Client: My target is a START-like domain-containing protein from Bacteroidales: MERKQFQKEYPLKNVSRTALWRLISMPGGLTEWFCDKVTVDHDFYTFTWNGNQQTAKLITKHQDERIKFQWEEDEGTKHFFEMSIAKLELTGMVELIVKDVADTDDVDDSIVLWDSLIERLKRKLGLN

My starting binder is this nanobody: EVQLVESGGGLVQAGGSLRLSCVASGITNGIPFIAWYRQPPGNERDWVATIISSDNIYADSVKGRFTVSRDNAKNTLYLQMNSLEPEDTATYYCWDFRRSIWGQGTLVTVSS

In silico complex, binder last:
């Protein structure tokens, strides 16, 4: 099945860049919304969901800006997932940008999954 | 190999209830990214509910009527569907996002 990169933007009202950065970049922050547990060994992050583990390699980390991972199963490919923070010029709002990859037929389903994860993130930030 | 098998579908009158099951096999570490989807006849698949850790999230169209749950000892996911409406007629699937594995589906038909 052909894999396709997609992107979803989430404008966040009344959020500091630093607070969002902690939640998307730090093991303690990620366990508040993204997964149950994160363990880090050098550049390898092991995420746990419901007792299941998956490991990704940290590819890029730019403080307060973006973090990019590659799942071990995607090694040697151009397939990554990335979360980045931008400021919307028109409103001054902070925006979370998610880039990910899915089988072409599953892109819309994958976006809906990310939407549900970001709803968890918004609750941790006290947002509606 | 990992396989997902849905069951519990059938014909039911509007206002009725059904409980769907999704049994996973070939998995040693549980089921990490699990959601229920449905595909109405002749239409695209729609998301129904997601089970992630301690939180469950539902599509607005089923909120208050459907409940998801999990029995990890049996590697089984459940979808309890109450107050069924004809618009709930669809083939229901469970989905493992990380492995891109869909079950075969179970048909639910809700008659008026």
């Amino acid at each position: 099945m052909e894999r396709k990169q997609f992107q979803k933007e989430y404008p966040l009202k009344n959020v500091s860049r630093t607070a969002l950065w902690r939640l998307i970049s730090m093991p303690g922050g990620l366990t508040e919304w993204f997964c149950d547990k994160v363990t880090v060994d050098h550049d390898f992050y092991t995420f746990t969901w419901n007792g299941n583990q998956q490991t990704a390699k940290l590819i890029t980390k730019h403080q307060d800006e973006r973090i990019k991972f590659q799942w071990e199963e995607d090694e040697g490919t151009k397939h990554f997932f990335e979360m980045s923070i931008a400021k919307l010029e028109l409103t001054g709002m902070v925006e979370l940008i998610v880039k990910d990859v899915a089988d072409t037929d599953d892109v819309d389903d994958s976006i809906v999954l990310w939407d549900s994860l970001i709803e968890r993130l918004k609750r941790k930030l006290g947002l509606n | 190999e990992v396989q997902l098998v849905e069951s519990g579908g059938g014909l039911v009158q509007a206002g009725g209830s059904l409980r769907l099951s999704c049994v996973a096999s070939g998995i040693t570490n549980g089921i990490p990214f699990i959601a229920w989807y449905r595909q109405p006849p002749g239409n695209e698949r729609d998301w129904v509910a997601t089970i992630i850790s301690s939180d469950n999230i539902y599509a607005d169209s089923v909120k208050g009527r459907f409940t998801v749950s999990r029995d990890n000892a049996k590697n089984t996911l459940y979808l309890q569907m109450n107050s069924l409406e004809p618009e709930d007629t669809a083939t229901y699937y469970c989905w493992d996002f990380r492995r891109s594995i869909w079950g075969q589906g179970t048909l639910v038909t809700v008659s008026s």

Where do they meet?

Consultant: Numbering runs sequentially along each chain, not by an antibody scheme. The binder's framework and its CDR2 and CDR3 loops cover a helical stretch of the target, from Asp106 to Arg123, while CDR1 lies by target Trp49 and Asn52. All structures and binding changes here come from computation on predicted interfaces, not from measurement.

Client: Binder Phe97, in CDR3, rests against target Ser110 and Leu113. Is binding preserved, improved, or reduced following F97V?

Consultant: Preserved, in the prediction. Valine keeps target Leu113 and gives up Ser110, while hydrogen bonds shift elsewhere. The ring appears dispensable here, but without a gain, the starting sequence remains the working design.

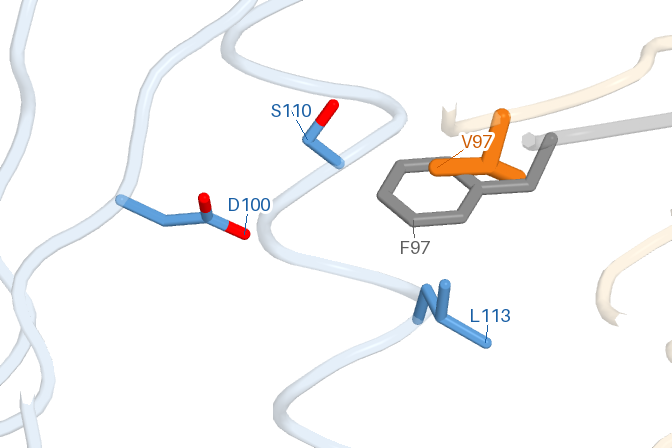
F97V near target Asp100, Ser110 and Leu113, with the old side chain gray, the new one orange and target residues blue. These views use one predicted model apiece and draw its polar contacts as dashes; the text follows the consensus of the predictions, so the two can differ.

Client: Binder Phe33, in CDR1, contacts target Trp49 and Leu113. Is binding gained or reduced with F33L?

Consultant: Gained, as modelled, so F33L enters the working design. Leucine retains target Trp49. Binder Asn72 gains hydrogen bonds to target Asn50 and Asn52, and binder Ser100 meets target Asp103, though binder Arg45 loses its salt bridge. A smaller hydrophobic side chain may let neighboring residues settle closer.

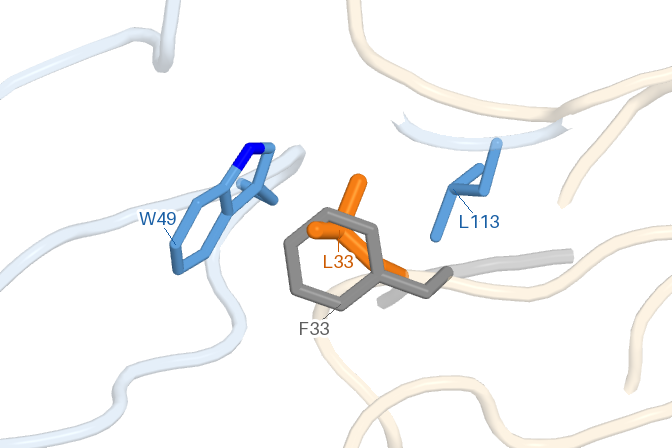
F33L beside target Trp49 and Leu113.

Client: Binder Phe97 now touches target Trp114 as well as Ser110 and Leu113. How would you rate F97I?

Consultant: Most likely harmful to predicted binding. Isoleucine keeps only target Leu113, and binder Pro32 loses its packing. Since the similar valine is tolerated in the starting sequence, the cost may reflect side-chain shape or the changed surroundings.

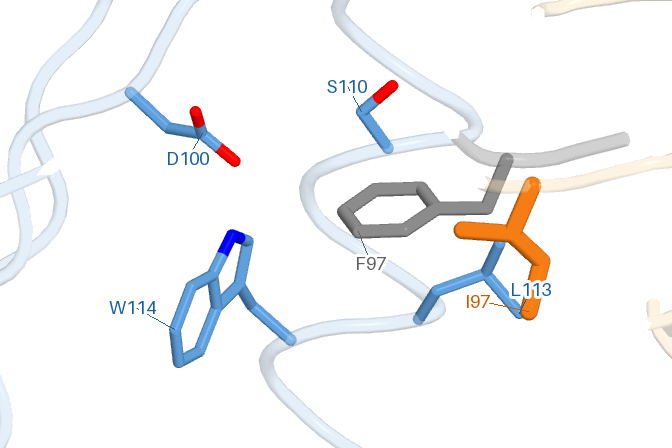
F97I among target Ser110, Leu113 and Trp114.

Client: Binder Gly30, in CDR1, just grazes target Asn52. Does G30A preserve, improve, or reduce binding?

Consultant: It reduces predicted binding. Alanine makes the same faint contact, so the contacts offer no explanation. The loop may need glycine's backbone freedom.

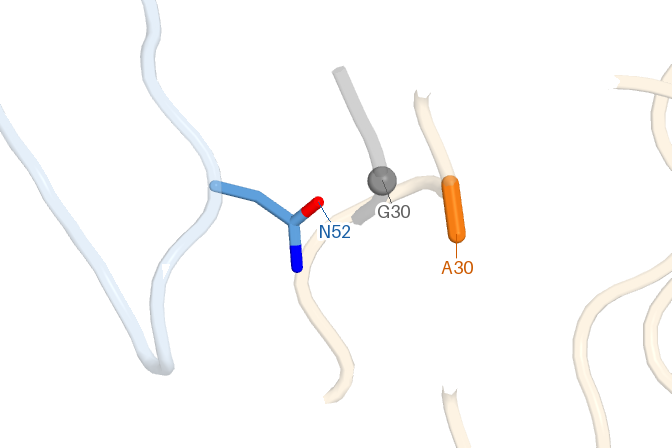
G30A next to target Asn52.

Client: Binder Ser53, in CDR2, hydrogen-bonds to target Asp36. Is binding gained or reduced with S53K?

Consultant: Reduced, by the prediction. Lysine lies against target Asp36 and bonds to it through the backbone, but forms no salt bridge despite the opposite charges. A small hydroxyl group probably suits this spot better than a long, charged side chain.

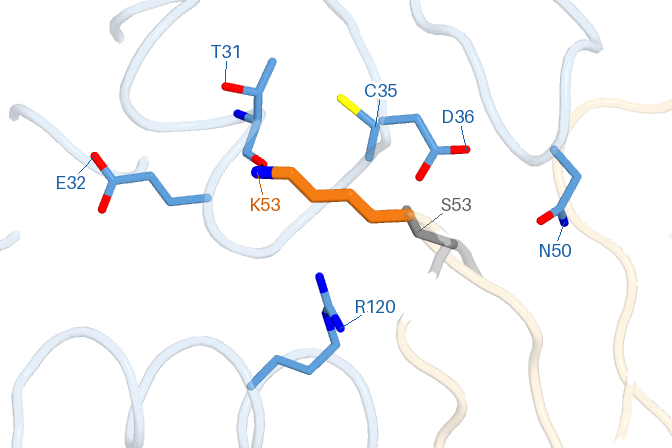
S53K with target Asp36, Asn50 and Arg120.

Client: Binder Ile52, also in CDR2, sits against target Leu117 and Arg120. How does I52T rate?

Consultant: Probably harmful, as computed. Threonine hydrogen-bonds to target Arg120 but loses the packing there and on Leu117. The polar contact seems a poor exchange for nonpolar coverage of a leucine and an arginine's hydrocarbon stem.

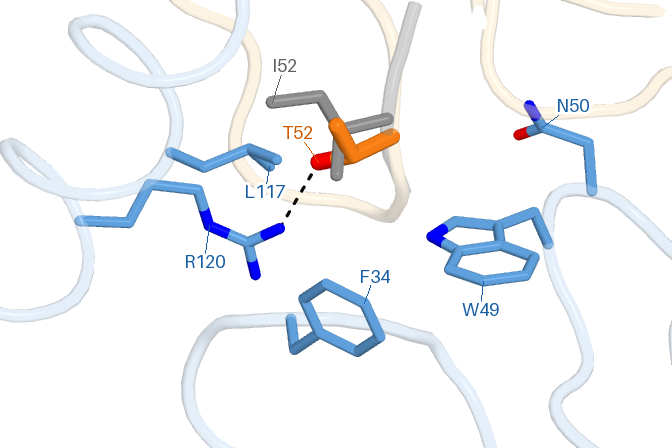
I52T near target Leu117 and Arg120.

Client: Binder Ser100, in CDR3, touches target Asp103. Is binding preserved, improved, or reduced following S100P?

Consultant: Greatly reduced, in the prediction. No reliable bound arrangement emerges, so there are no new contacts to read. Proline restricts the backbone and removes its amide hydrogen, which may distort the loop.

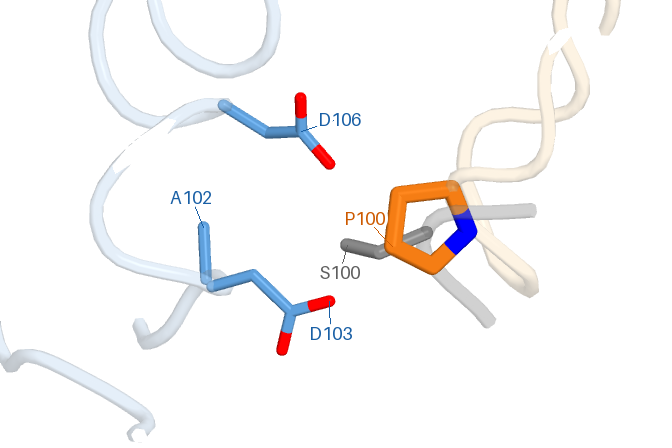
S100P with target Ala102, Asp103 and Asp106.

Client: Back at binder Ser53, the partner of target Asp36, is binding gained or reduced with S53P?

Consultant: Predicted binding falls sharply, and the binder cannot be placed with confidence. Like lysine, proline removes the hydroxyl, and it may also bend CDR2 out of shape.

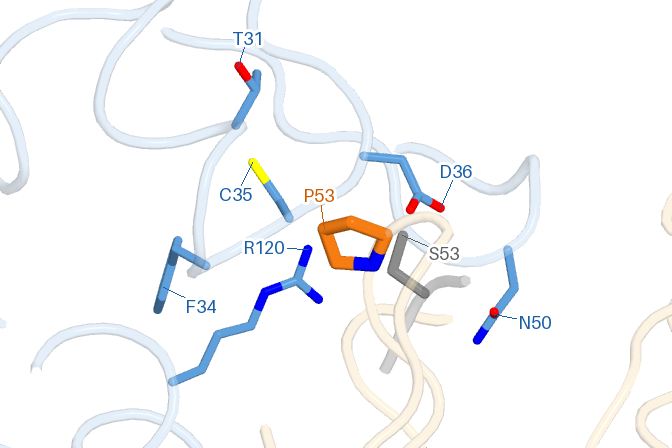
S53P near target Cys35, Asp36 and Asn50.

Client: Binder Asp55, in CDR2, forms salt bridges with target Arg120 and Arg123. What is your rating of D55S?

Consultant: Harmful to modelled binding, most likely. Serine hydrogen-bonds to target Arg120, but the salt bridges disappear. A neutral hydroxyl probably cannot replace a negative charge facing these arginines.

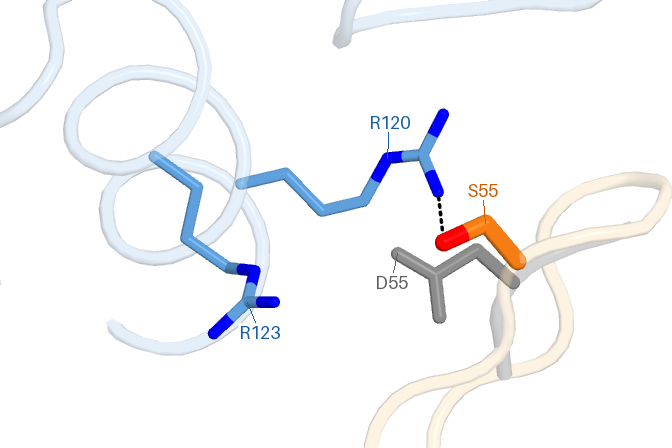
D55S beside target Arg120 and Arg123.

Client: I52P replaces the binder isoleucine lying against target Leu117 and Arg120. Is binding preserved, improved, or reduced?

Consultant: Reduced by a wide margin, as computed. The complex is too uncertain to assign contacts. Proline plausibly sacrifices isoleucine's packing while straining the CDR2 backbone.

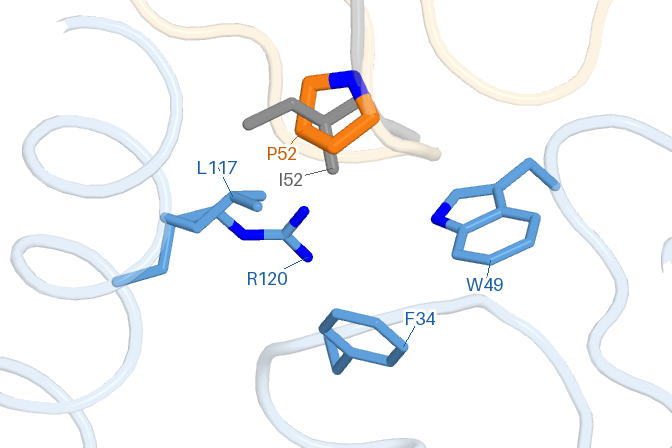
I52P among target Phe34, Trp49, Leu117 and Arg120.

Client: Binder Ser54, in CDR2, only brushes target Asn50. Is binding gained or reduced with S54G?

Consultant: Neither; the prediction is about unchanged, and the substitution is not kept. Glycine has no persistent target contact. Some contacts elsewhere drop away, but this side chain appears to contribute little.

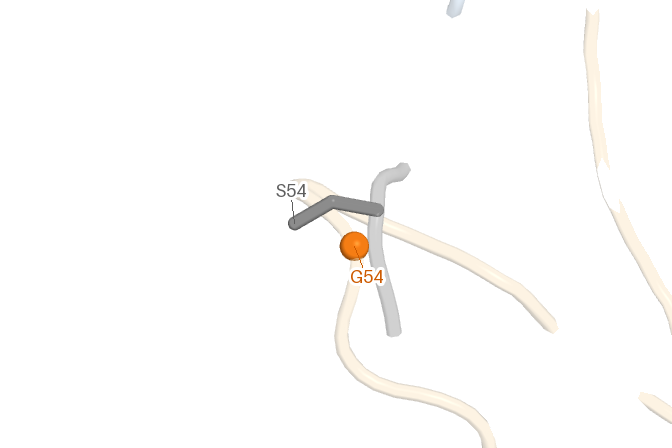
S54G, with no target residue close enough to be drawn.

Client: Binder Asn29, in CDR1, now sits at the fringe of target Asn52 and Gln53. How would you rate N29M?

Consultant: Likely harmful, according to the model. Methionine only skims those residues and target Gln54. Binder Arg98 gains a salt bridge to target Glu73, but binder Leu33 loses target Trp49, and binder Ser100 loses target Asp103. The longer side chain may unsettle the interface without gaining a firm hold itself.

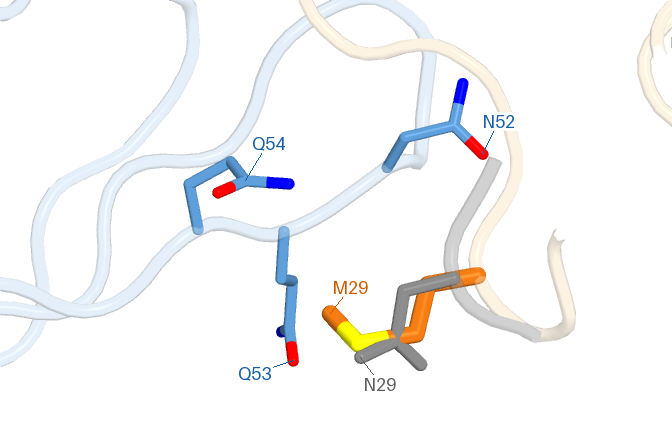
N29M alongside target Asn52, Gln53 and Gln54.

Client: Binder Pro32, in CDR1, leans on target Trp49 and Gln54. Is binding preserved, improved, or reduced following P32G?

Consultant: Improved, in the prediction, so P32G joins F33L in the working design. The glycine backbone hydrogen-bonds to target Trp49 and Asn50, and binder Ile31 pairs backbone to backbone with target Asn50, while binder Asn72 loses its bonds. Replacing proline frees an amide hydrogen and loosens the loop, which probably permits this pairing.

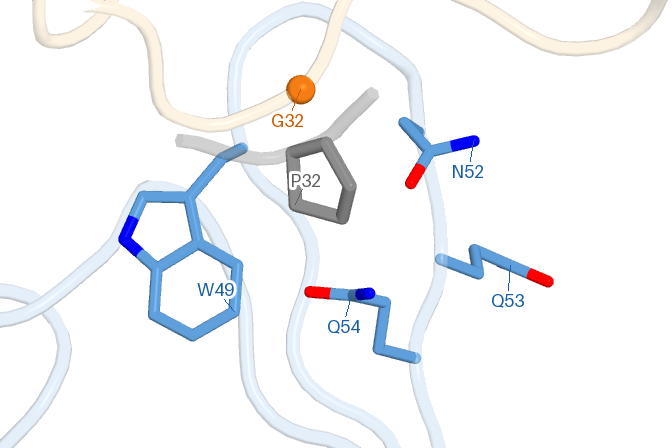
P32G with target Trp49, Asn52, Gln53 and Gln54.

Client: In this design, binder Ile52 rests on target Arg120. Is binding gained or reduced with I52M?

Consultant: Reduced, as modelled. Methionine reaches target Trp49 and Leu117 as well as Arg120, but backbone bonds vanish between binder Gly32 and target Trp49, and between binder Ile51 and target Asn50. Given the threonine and proline designs, the position seems to favor isoleucine's compact, nonpolar shape.

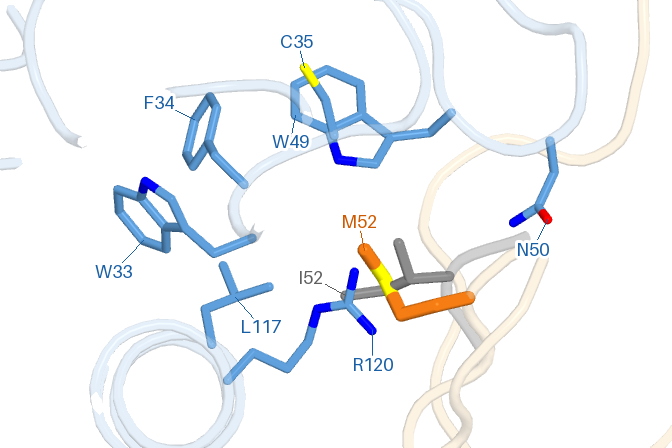
I52M among target Trp49, Asn50, Leu117 and Arg120.

Client: Binder Phe97 still contacts target Ser110, Leu113 and Trp114. How does F97A rate?

Consultant: Most likely beneficial to predicted binding, and the working design takes it up. Alanine hardly reaches target Leu113, and no new contact explains the gain. A small, unbranched residue may ease crowding in a way valine and isoleucine do not, but each appears in a different background, so the comparison is uncertain.

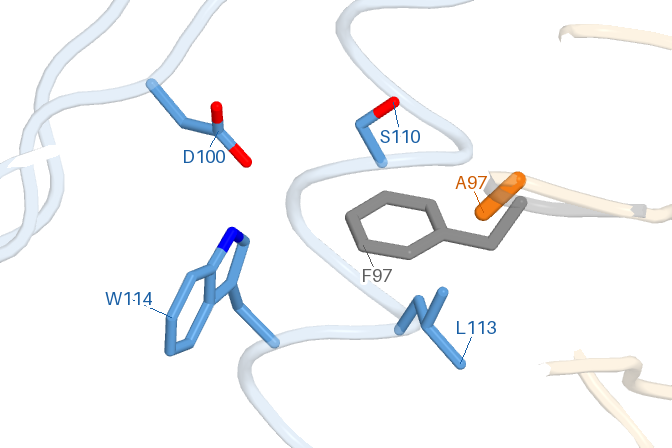
F97A near target Ser110, Leu113 and Trp114.

Client: Binder Asp55 retains its salt bridges to target Arg120 and Arg123, plus packing and a backbone hydrogen bond with the former. Does D55N preserve, improve, or reduce binding?

Consultant: It is expected to reduce it. Asparagine keeps only the packing on target Arg120. Because it is nearly aspartate's shape but neutral, this points to charge more directly than D55S does.

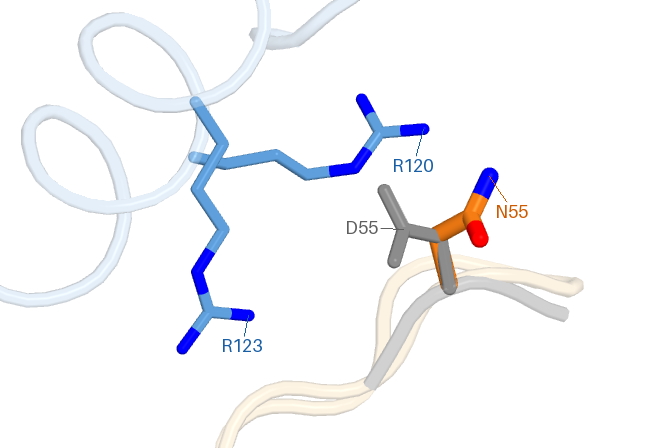
D55N beside target Arg120 and Arg123.

Client: Binder Ser54 now has no stable target contact. Binder Arg98, in CDR3, lies against target Trp49, Gln54 and Trp71 and forms a salt bridge with target Asp100. Is binding gained or reduced with S54T and R98N together?

Consultant: Gained, by the prediction, and both are kept. Binder Thr54 makes no lasting contact, while Asn98 hydrogen-bonds to target Gln54 and touches target Trp71. The backbone bonds of binder Ile31 and Gly32 move to target Gln53 and Asn52, respectively. The shorter asparagine may give CDR1 room to shift, but neither substitution appears alone, so neither can take the credit.

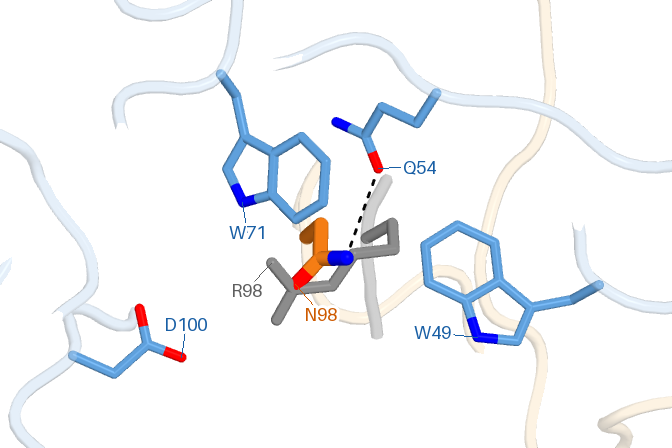
R98N with target Trp49, Gln54, Trp71 and Asp100.

Client: Which design comes out best overall?

Consultant: The one carrying P32G, F33L, S54T, F97A and R98N. Its predicted binding is far better than the starting nanobody's, and its interface is modelled with confidence. Its sequence is: EVQLVESGGGLVQAGGSLRLSCVASGITNGIGLIAWYRQPPGNERDWVATIISTDNIYADSVKGRFTVSRDNAKNTLYLQMNSLEPEDTATYYCWDANRSIWGQGTLVTVSS

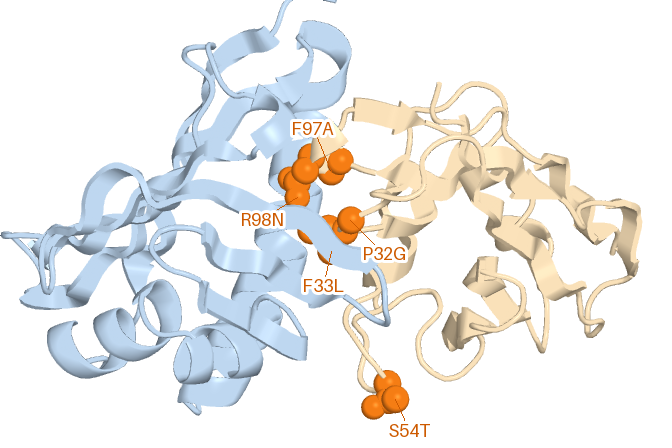
The whole final complex, with the target pale blue, the binder pale orange and side chains that differ from the start as orange spheres.

Client: What does this target want from a binder?

Consultant: The predictions favor nonpolar coverage of its helical stretch, with complementary charges at the ends. Binder Ile52 covers target Leu117 and Arg120, and a negative Asp55 pairs with that arginine. Binder Tyr37, Trp47, Trp95 and Trp102 line the same stretch, and Arg45 meets target Asp106 and Asp109, though no substitution tests those positions.

Around target Trp49 to Gln54, they favor backbone hydrogen bonding from a flexible CDR1, with glycine at binder position 32, Gly30 retained, and leucine at 33. A small serine suits binder position 53, by target Asp36. In this background, alanine suits binder position 97, and a neutral, polar Asn98 is favored in company with Thr54.

They argue against proline at binder positions 52, 53 and 100, neutralizing Asp55, threonine at 52, and the longer side chains of N29M, I52M and S53K.